How can a small protein cover greasy side chains while also satisfying the charges and exposed backbone groups beside them? That is the problem at this site on an ArsR family transcriptional regulator from Methanomassiliicoccales, where helices adjoin a β-strand edge. All structures and binding outcomes here are computed, not measured.

Target: MDARSISRVMNDDYCARMLVWAMEAPRTVAEMSNSLGIPISACYNRVHLLEGLDLMECVERRRSPSGKFIMVYSSRIRKATIFVDRGAMRVRLELNDGKVEDLPLLDADELL

Starting 77-residue minibinder: MKVAVASPEEAAKSWTKFIKVLREFVKESKSYSAIEISIDKGSGRLYLSIEEPEPDESDEEFAEQLESLMEELREAQ

This is the structural model for those sequences.
């Protein structure tokens, strides 16, 4: 898990809101889109990004009457902390398996 | 020390606002090394807490801005 990728998602309003919402309970993409007021295509893009970073995981697959799968997602984050240490921002992520990541939280300028 | 407990919906909507304000404070403050914003999965609730360091004259402006953020969170409830 690298600091640039994590900083991008923690600075992305949609990613941050989806992660927090999925911490409370497992959610479908449609539920996240509806509850948070985020366009559904943006939610799909962010879910795939968050899965690739191991921050979100599919915990259930439901088959709809049409035969398509509806995926249910949960945040792998148990606790997220943004803090300042000696003039620099950091993020600490505690995951559901007890793993802890402590990384610099880069500014948007530093990411471009 | 000040703590605001937000609903999951409010915490989700406010998280990046707090990051932005902390980033501005990093540019201005030399003595605020213990400020944290956290969201923690609890007994069916999410906690958003902000811990202030002890007051310092050089940090009075930061303390005022932090209080403004806490008030904004309370009003969102």
């Amino acid at each position: 898990m690298d600091a640039r990728s994590i900083s991008r998602v923690m600075n992305d309003d949609y990613c941050a809101r989806m992660l927090v919402w999925a911490m409370e309970a497992p959610r479908t993409v449609a539920e996240m889109s509806n509850s948070l007021g985020i366009p559904i295509s943006a939610c799909y893009n962010r879910v795939h990004l968050l899965e690739g970073l191991d921050l979100m995981e599919c915990v259930e697959r439901r088959r709809s009457p049409s035969g398509k799968f509806i995926m249910v997602y949960s945040s792998r984050i148990r606790k997220a902390t943004i803090f300042v240490d000696r003039g620099a921002m950091r993020v600490r992520l505690e995951l559901n398996d007890g793993k802890v990541e402590d990384l610099p939280l880069l500014d948007a300028d530093e990411l471009l | 020390m000040k703590v605001a407990v937000a609903s999951p919906e409010e915490a989700a909507k406010s998280w990046t606002k707090f990051i932005k304000v902390l980033r501005e404070f990093v540019k201005e403050s030399k003595s605020y090394s213990a400020i944290e914003i956290s969201i923690d999965k609890g007994s069916g609730r999410l906690y958003l807490s902000i811990e202030e360091p002890e007051p310092d004259e050089s940090d009075e402006e930061f303390a005022e801005q932090l209080e403004s953020l806490m008030e904004e969170l309370r009003e969102a409830q």

The binder presents its first helix and second strand to the site. Substitutions are always in the binder, and each trial is made from and compared with the best design so far, initially this one.

## Trial 1

Q: Is T16V+I37V+K41E worth making?

A: Not for binding; little change is predicted, and it is set aside. The binder loses hydrogen bonds from Thr16 to target Asp13, Ile37 to target Ile82, and Lys41 to target Met23 and Arg78. The remaining light contacts do not explain the tolerance.

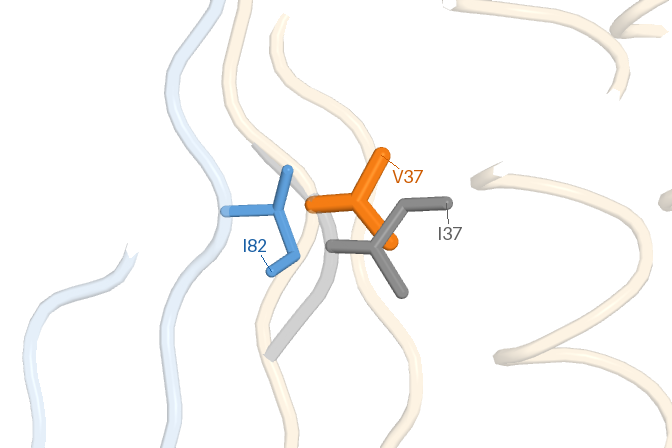
I37V beside target Ile82, with the old side chain gray, the new one orange and target residues blue. Only one of the repeated predictions is pictured each time, with dashes for its possible hydrogen bonds; some don't hold up in repeat predictions, and the text doesn't count them.

## Trial 2

Q: Does A12R+Y32I+K41R leave predicted affinity intact?

A: Yes, roughly, but it is not kept. In the binder's helix, Arg12 forms a salt bridge with target Glu24, while loop residue Arg41 adds hydrogen bonds to target Ser75, Ile77 and Asn96. Position 32 stays unengaged. Exposed polar contacts compete with water, which may limit their value.

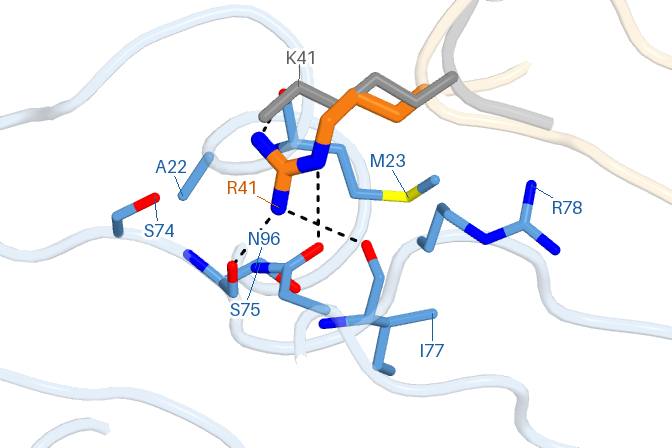
K41R near target Met23, Ser75, Ile77, Arg78 and Asn96.

## Trial 3

Q: In what direction, if any, would I19M+E36D+L46F move binding?

A: It is predicted to stay put, so nothing is adopted. The binder's Met19 still meets target Ile82, and Asp36 still meets target Thr81 and Phe83, as expected of similar chemistry. Binder position 46 trades target Met23 for Glu24.

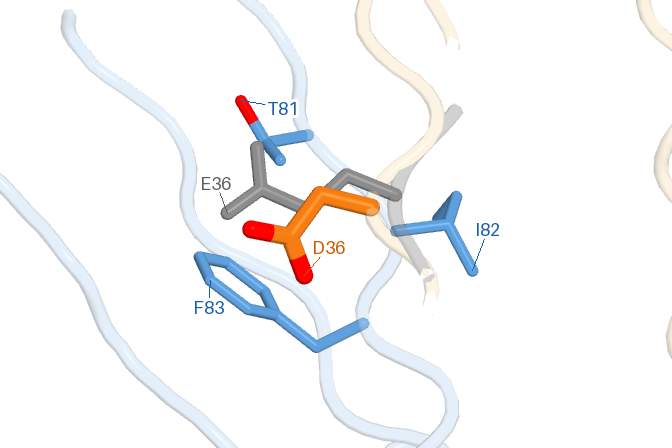
E36D beside target Thr81, Ile82 and Phe83.

## Trial 4

Q: Does A12M+I19F+R23M weaken or strengthen the modelled association?

A: It weakens it and is dropped. No reliable bound arrangement emerges. Binder Ala12 had rested against target Arg17 and Val20, Ile19 against target Ile82, and Arg23 had paired with target Asp107. Crowding or the lost charge could be responsible.

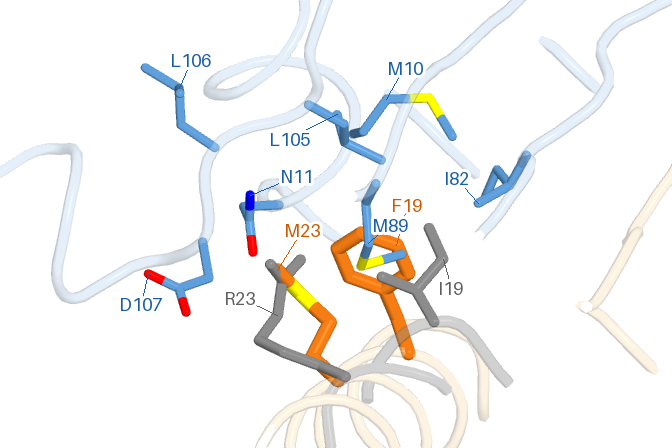
R23M and I19F near target Asn11, Ile82, Met89 and Asp107.

## Trial 5

Q: What is the verdict on W15Q?

A: Unfavorable, with weaker predicted binding, so Trp15 stays. This residue in the binder's helix contacts target Met10, Ala16, Ala80 and Ile82. With glutamine, the binder's placement becomes uncertain, probably because a smaller, polar side chain suits that hydrophobic pocket poorly.

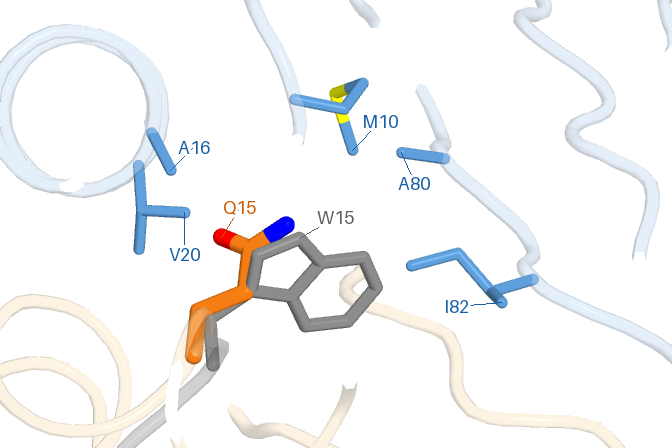
W15Q among target Met10, Ala16, Val20, Ala80 and Ile82.

## Trial 6

Q: Is the Y32P variant a stronger predicted binder than the best design so far?

A: Yes, and it takes over that role. In the binder's loop, Tyr32 had no lasting contact, and Pro32 only grazes target Val84. Hydrogen bonds to target Asp13 and Val84 disappear, so contacts do not explain the gain. Proline may favorably restrict the loop leading into the strand.

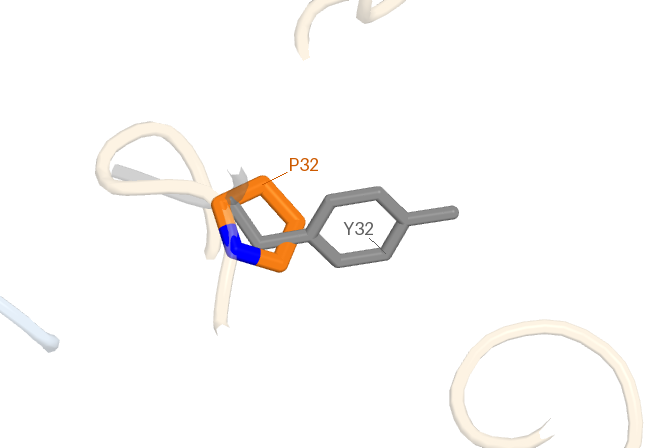
Y32P, with no target residue close enough to draw.

## Trial 7

Q: Is K27D+P32L+S33A worth making?

A: Probably not; binding is predicted to fall, and it is discarded. The binder's Lys27 had a salt bridge with target Asp107, which aspartate cannot make. Leu32 still brushes target Val84, Ala33 loses touch, and binder Ile35 replaces Ile37 in pairing with target Ile82. The causes cannot be separated here.

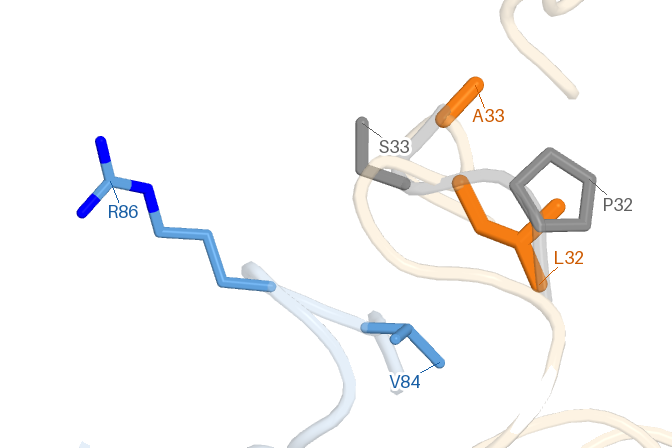
P32L and S33A near target Val84 and Arg86.

## Trial 8

Q: Does E9M+K27H+S31W leave predicted affinity intact?

A: Yes, about the same, so it is not adopted. The binder's Met9 keeps target Trp21 and adds Ser35, while Trp31 finds no partner. His27 gives up the salt bridge to target Asp107, suggesting that this bridge is dispensable or its loss offset.

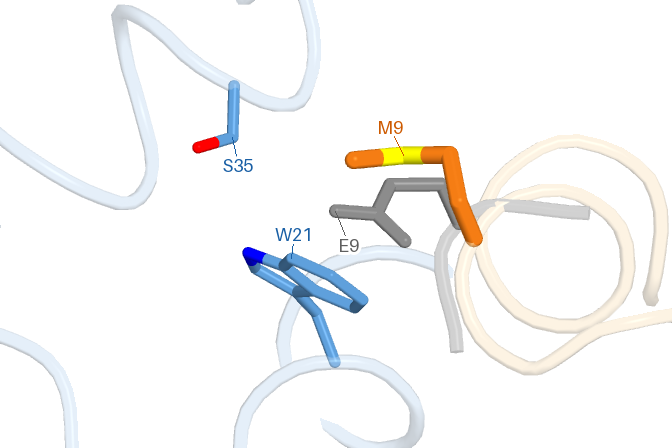
E9M beside target Trp21 and Ser35.

## Trial 9

Q: In what direction, if any, would P8A+I37V+E52V move binding?

A: Upward, by prediction, making this the best design so far. Binder Ala8 retains target Trp21 and Glu24, Val37 retains backbone pairing with target Ile82, and Val52 stays clear. The binder's Phe25 and Ile35 now engage target Val84, and Pro32 reaches target Gly87. Smaller side chains may permit closer seating, though no substitution earns individual credit.

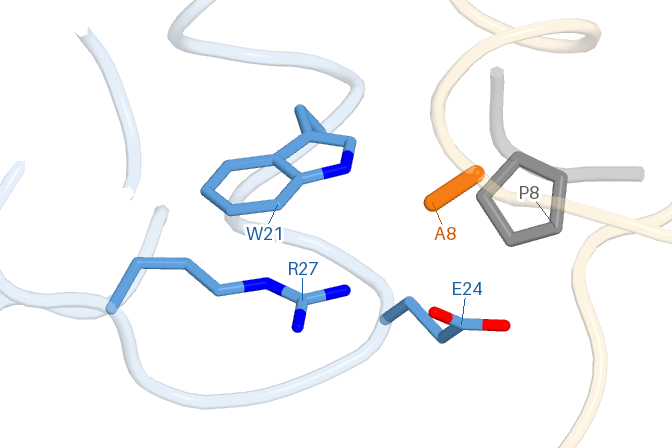
P8A near target Trp21, Glu24 and Arg27.

## Trial 10

Q: Does S31G+A34V+I39P weaken or strengthen the modelled association?

A: It weakens it greatly and is rejected. The binder's Pro39 lacks a backbone NH and loses the pairing Ile39 had with target Ala80. Val34 meets target Phe83, and Gly31 skims target Asp85. The binder shifts, and its Ile19 and Leu22 leave target Ile82, a plausibly costly loss of hydrophobic cover.

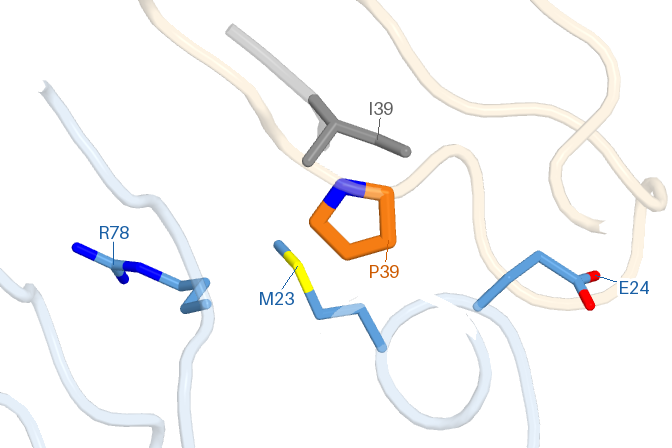
I39P near target Met23, Glu24 and Arg78, with the old binder laid onto the new pose.

## Trial 11

Q: What is the verdict on S33A?

A: Unfavorable; predicted binding weakens, so Ser33 stays. Either residue, at the start of the binder's strand, touches the target only lightly. However, neighboring Pro32 loses target Val84 and Gly87, suggesting that serine helps shape this turn.

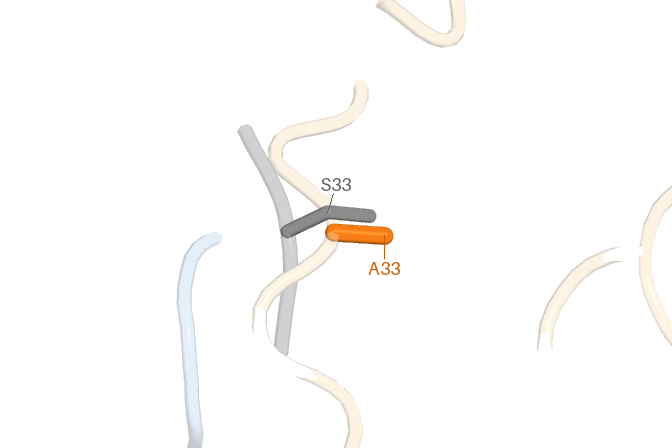
S33A, with no target residue close enough to draw.

## Trial 12

Q: Is the E9F+L22A+P32L variant a stronger predicted binder than the best design so far?

A: No, far weaker, and it is dropped. Binder position 9 moves from target Trp21 to Ser35 and Leu36. Shortening the binder's Leu22 removes its contact with target Ile82, and Leu32 abandons target Val84 and Gly87. Reduced cover over the target strand is a likely contributor.

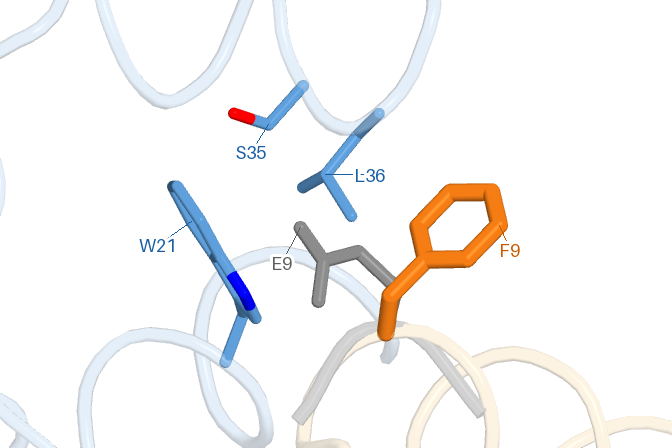
E9F near target Trp21, Ser35 and Leu36.

## Trial 13

Q: Is A8I worth making?

A: Probably not; a large fall in binding is predicted, so Ala8 stays. Isoleucine contacts target Val20 instead of Trp21 and Glu24, and the binder's Ala12 and Thr16 lose target Arg17. A branched side chain may disturb how the helix sits.

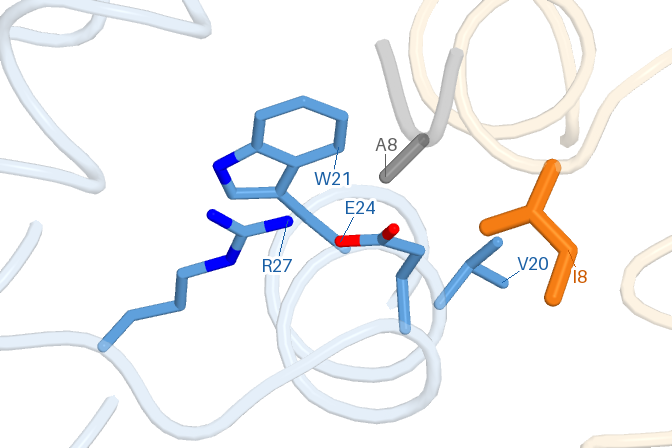
A8I near target Val20, Trp21, Glu24 and Arg27.

## Trial 14

Q: Does A8V leave predicted affinity intact?

A: No, it drops sharply, and Ala8 stays again. Valine keeps target Trp21 and Glu24, but binder Thr16 loses target Arg17, and Phe25 and Pro32 lose target Val84. Since alanine and proline both fit here, β-branching seems the shared difficulty.

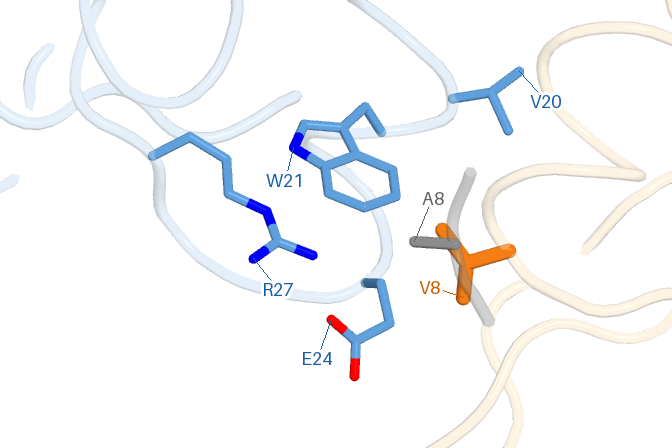
A8V near target Val20, Trp21, Glu24 and Arg27.

## Trial 15

Q: In what direction, if any, would W15F+I35V+I39P move binding?

A: Strongly upward, by prediction, giving a new best design so far. Binder Phe15 keeps target Met10, Val20 and Ile82 but releases Ala80. The strand slides two residues: binder Ser33, Val35 and Val37 now pair with target Val84, Ile82 and Ala80, leaving Pro39 beyond the paired stretch. I39P also featured in trial 10, so its effect probably depends on its companions; none is tested alone.

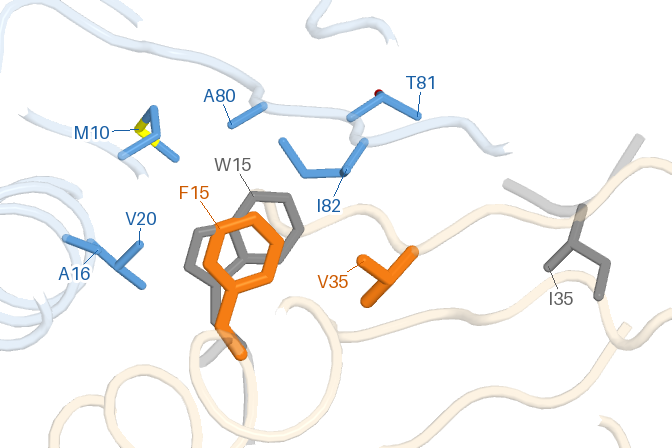
W15F and I35V near target Met10, Val20, Ala80 and Ile82.

## Trial 16

Q: Does S33A+A34V+R45L weaken or strengthen the modelled association?

A: It weakens it greatly and is discarded. Binder positions 33, 34 and 45 keep their respective contacts with target Val84, Phe83 and Glu24, so these explain little. Elsewhere, binder Phe15 loses target Ile82, which may matter more.

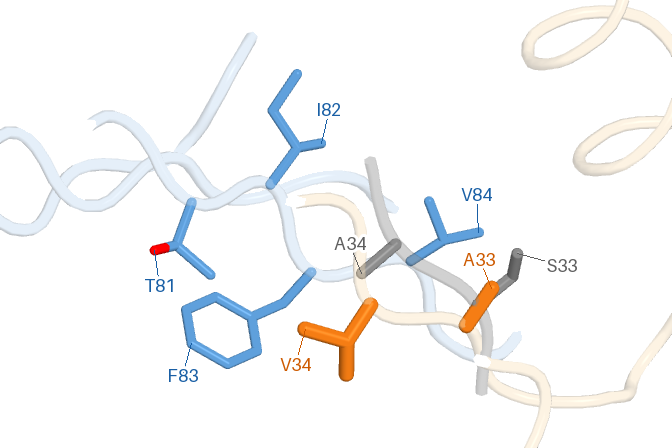
S33A and A34V near target Ile82, Phe83 and Val84.

## Trial 17

Q: What is the verdict on I19R+A34V+R45L?

A: Very unfavorable, with much weaker predicted binding, and it is rejected. No dependable complex is modelled. The binder's Ile19 had lain against target Ile82, where burying a charge would probably be costly. Yet A34V+R45L also appeared in trial 16, so arginine cannot take sole blame.

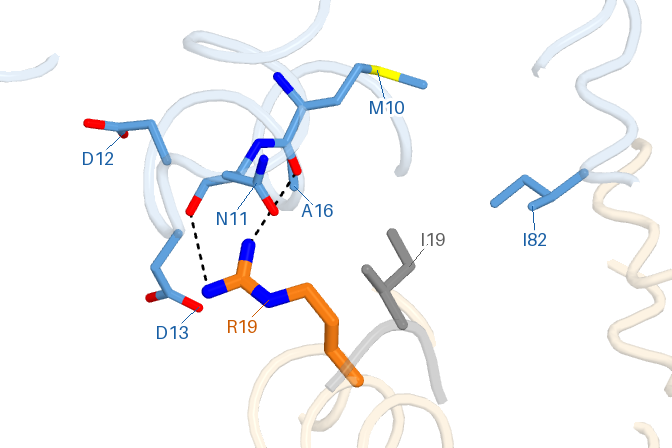
I19R near target Met10, Asp13, Ala16 and Ile82.

## What the target wants

The overall best comes from trial 15 and carries P8A+W15F+Y32P+I35V+I37V+I39P+E52V. Its interface is confidently modelled, with far stronger predicted binding than the start.

Final sequence: MKVAVASAEEAAKSFTKFIKVLREFVKESKSPSAVEVSPDKGSGRLYLSIEVPEPDESDEEFAEQLESLMEELREAQ

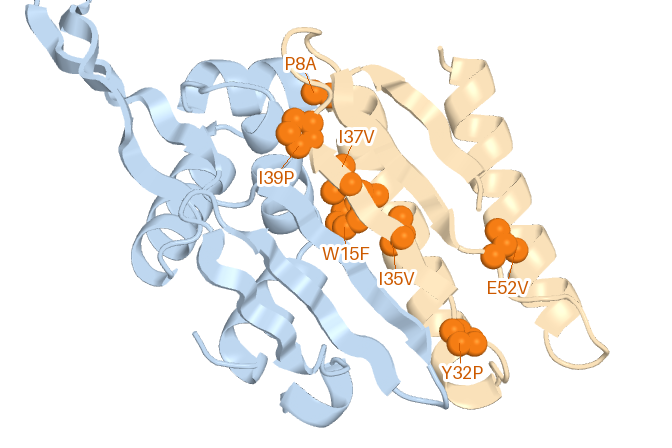
The final complex, with the target pale blue, the binder pale orange and side chains that differ from the start as orange spheres.

The predictions favor a hydrophobic helix face over target Met10, Val20, Ile82, Val84 and Met89. The binder supplies it with an aromatic residue at 15 and aliphatic residues at 19, 22 and 26. Along the edges, binder Thr16 hydrogen-bonds to target Asp13, and Arg23 to the backbone of target Leu105 and Leu106.

They also favor backbone pairing from binder Ser33, Val35 and Val37 to target Val84, Ile82 and Ala80, preceded by proline at 32, and a compact alanine at binder position 8 beside target Glu24.

The clearest things to avoid in the binder are β-branched residues at 8, glutamine at 15 and alanine at 33. Phenylalanine or arginine at 19, alanine at 22, leucine at 32 and valine at 34 are suspect, though tested only in combinations. Extra polar contacts from binder positions 12 and 41 bring no predicted gain in the combination tried.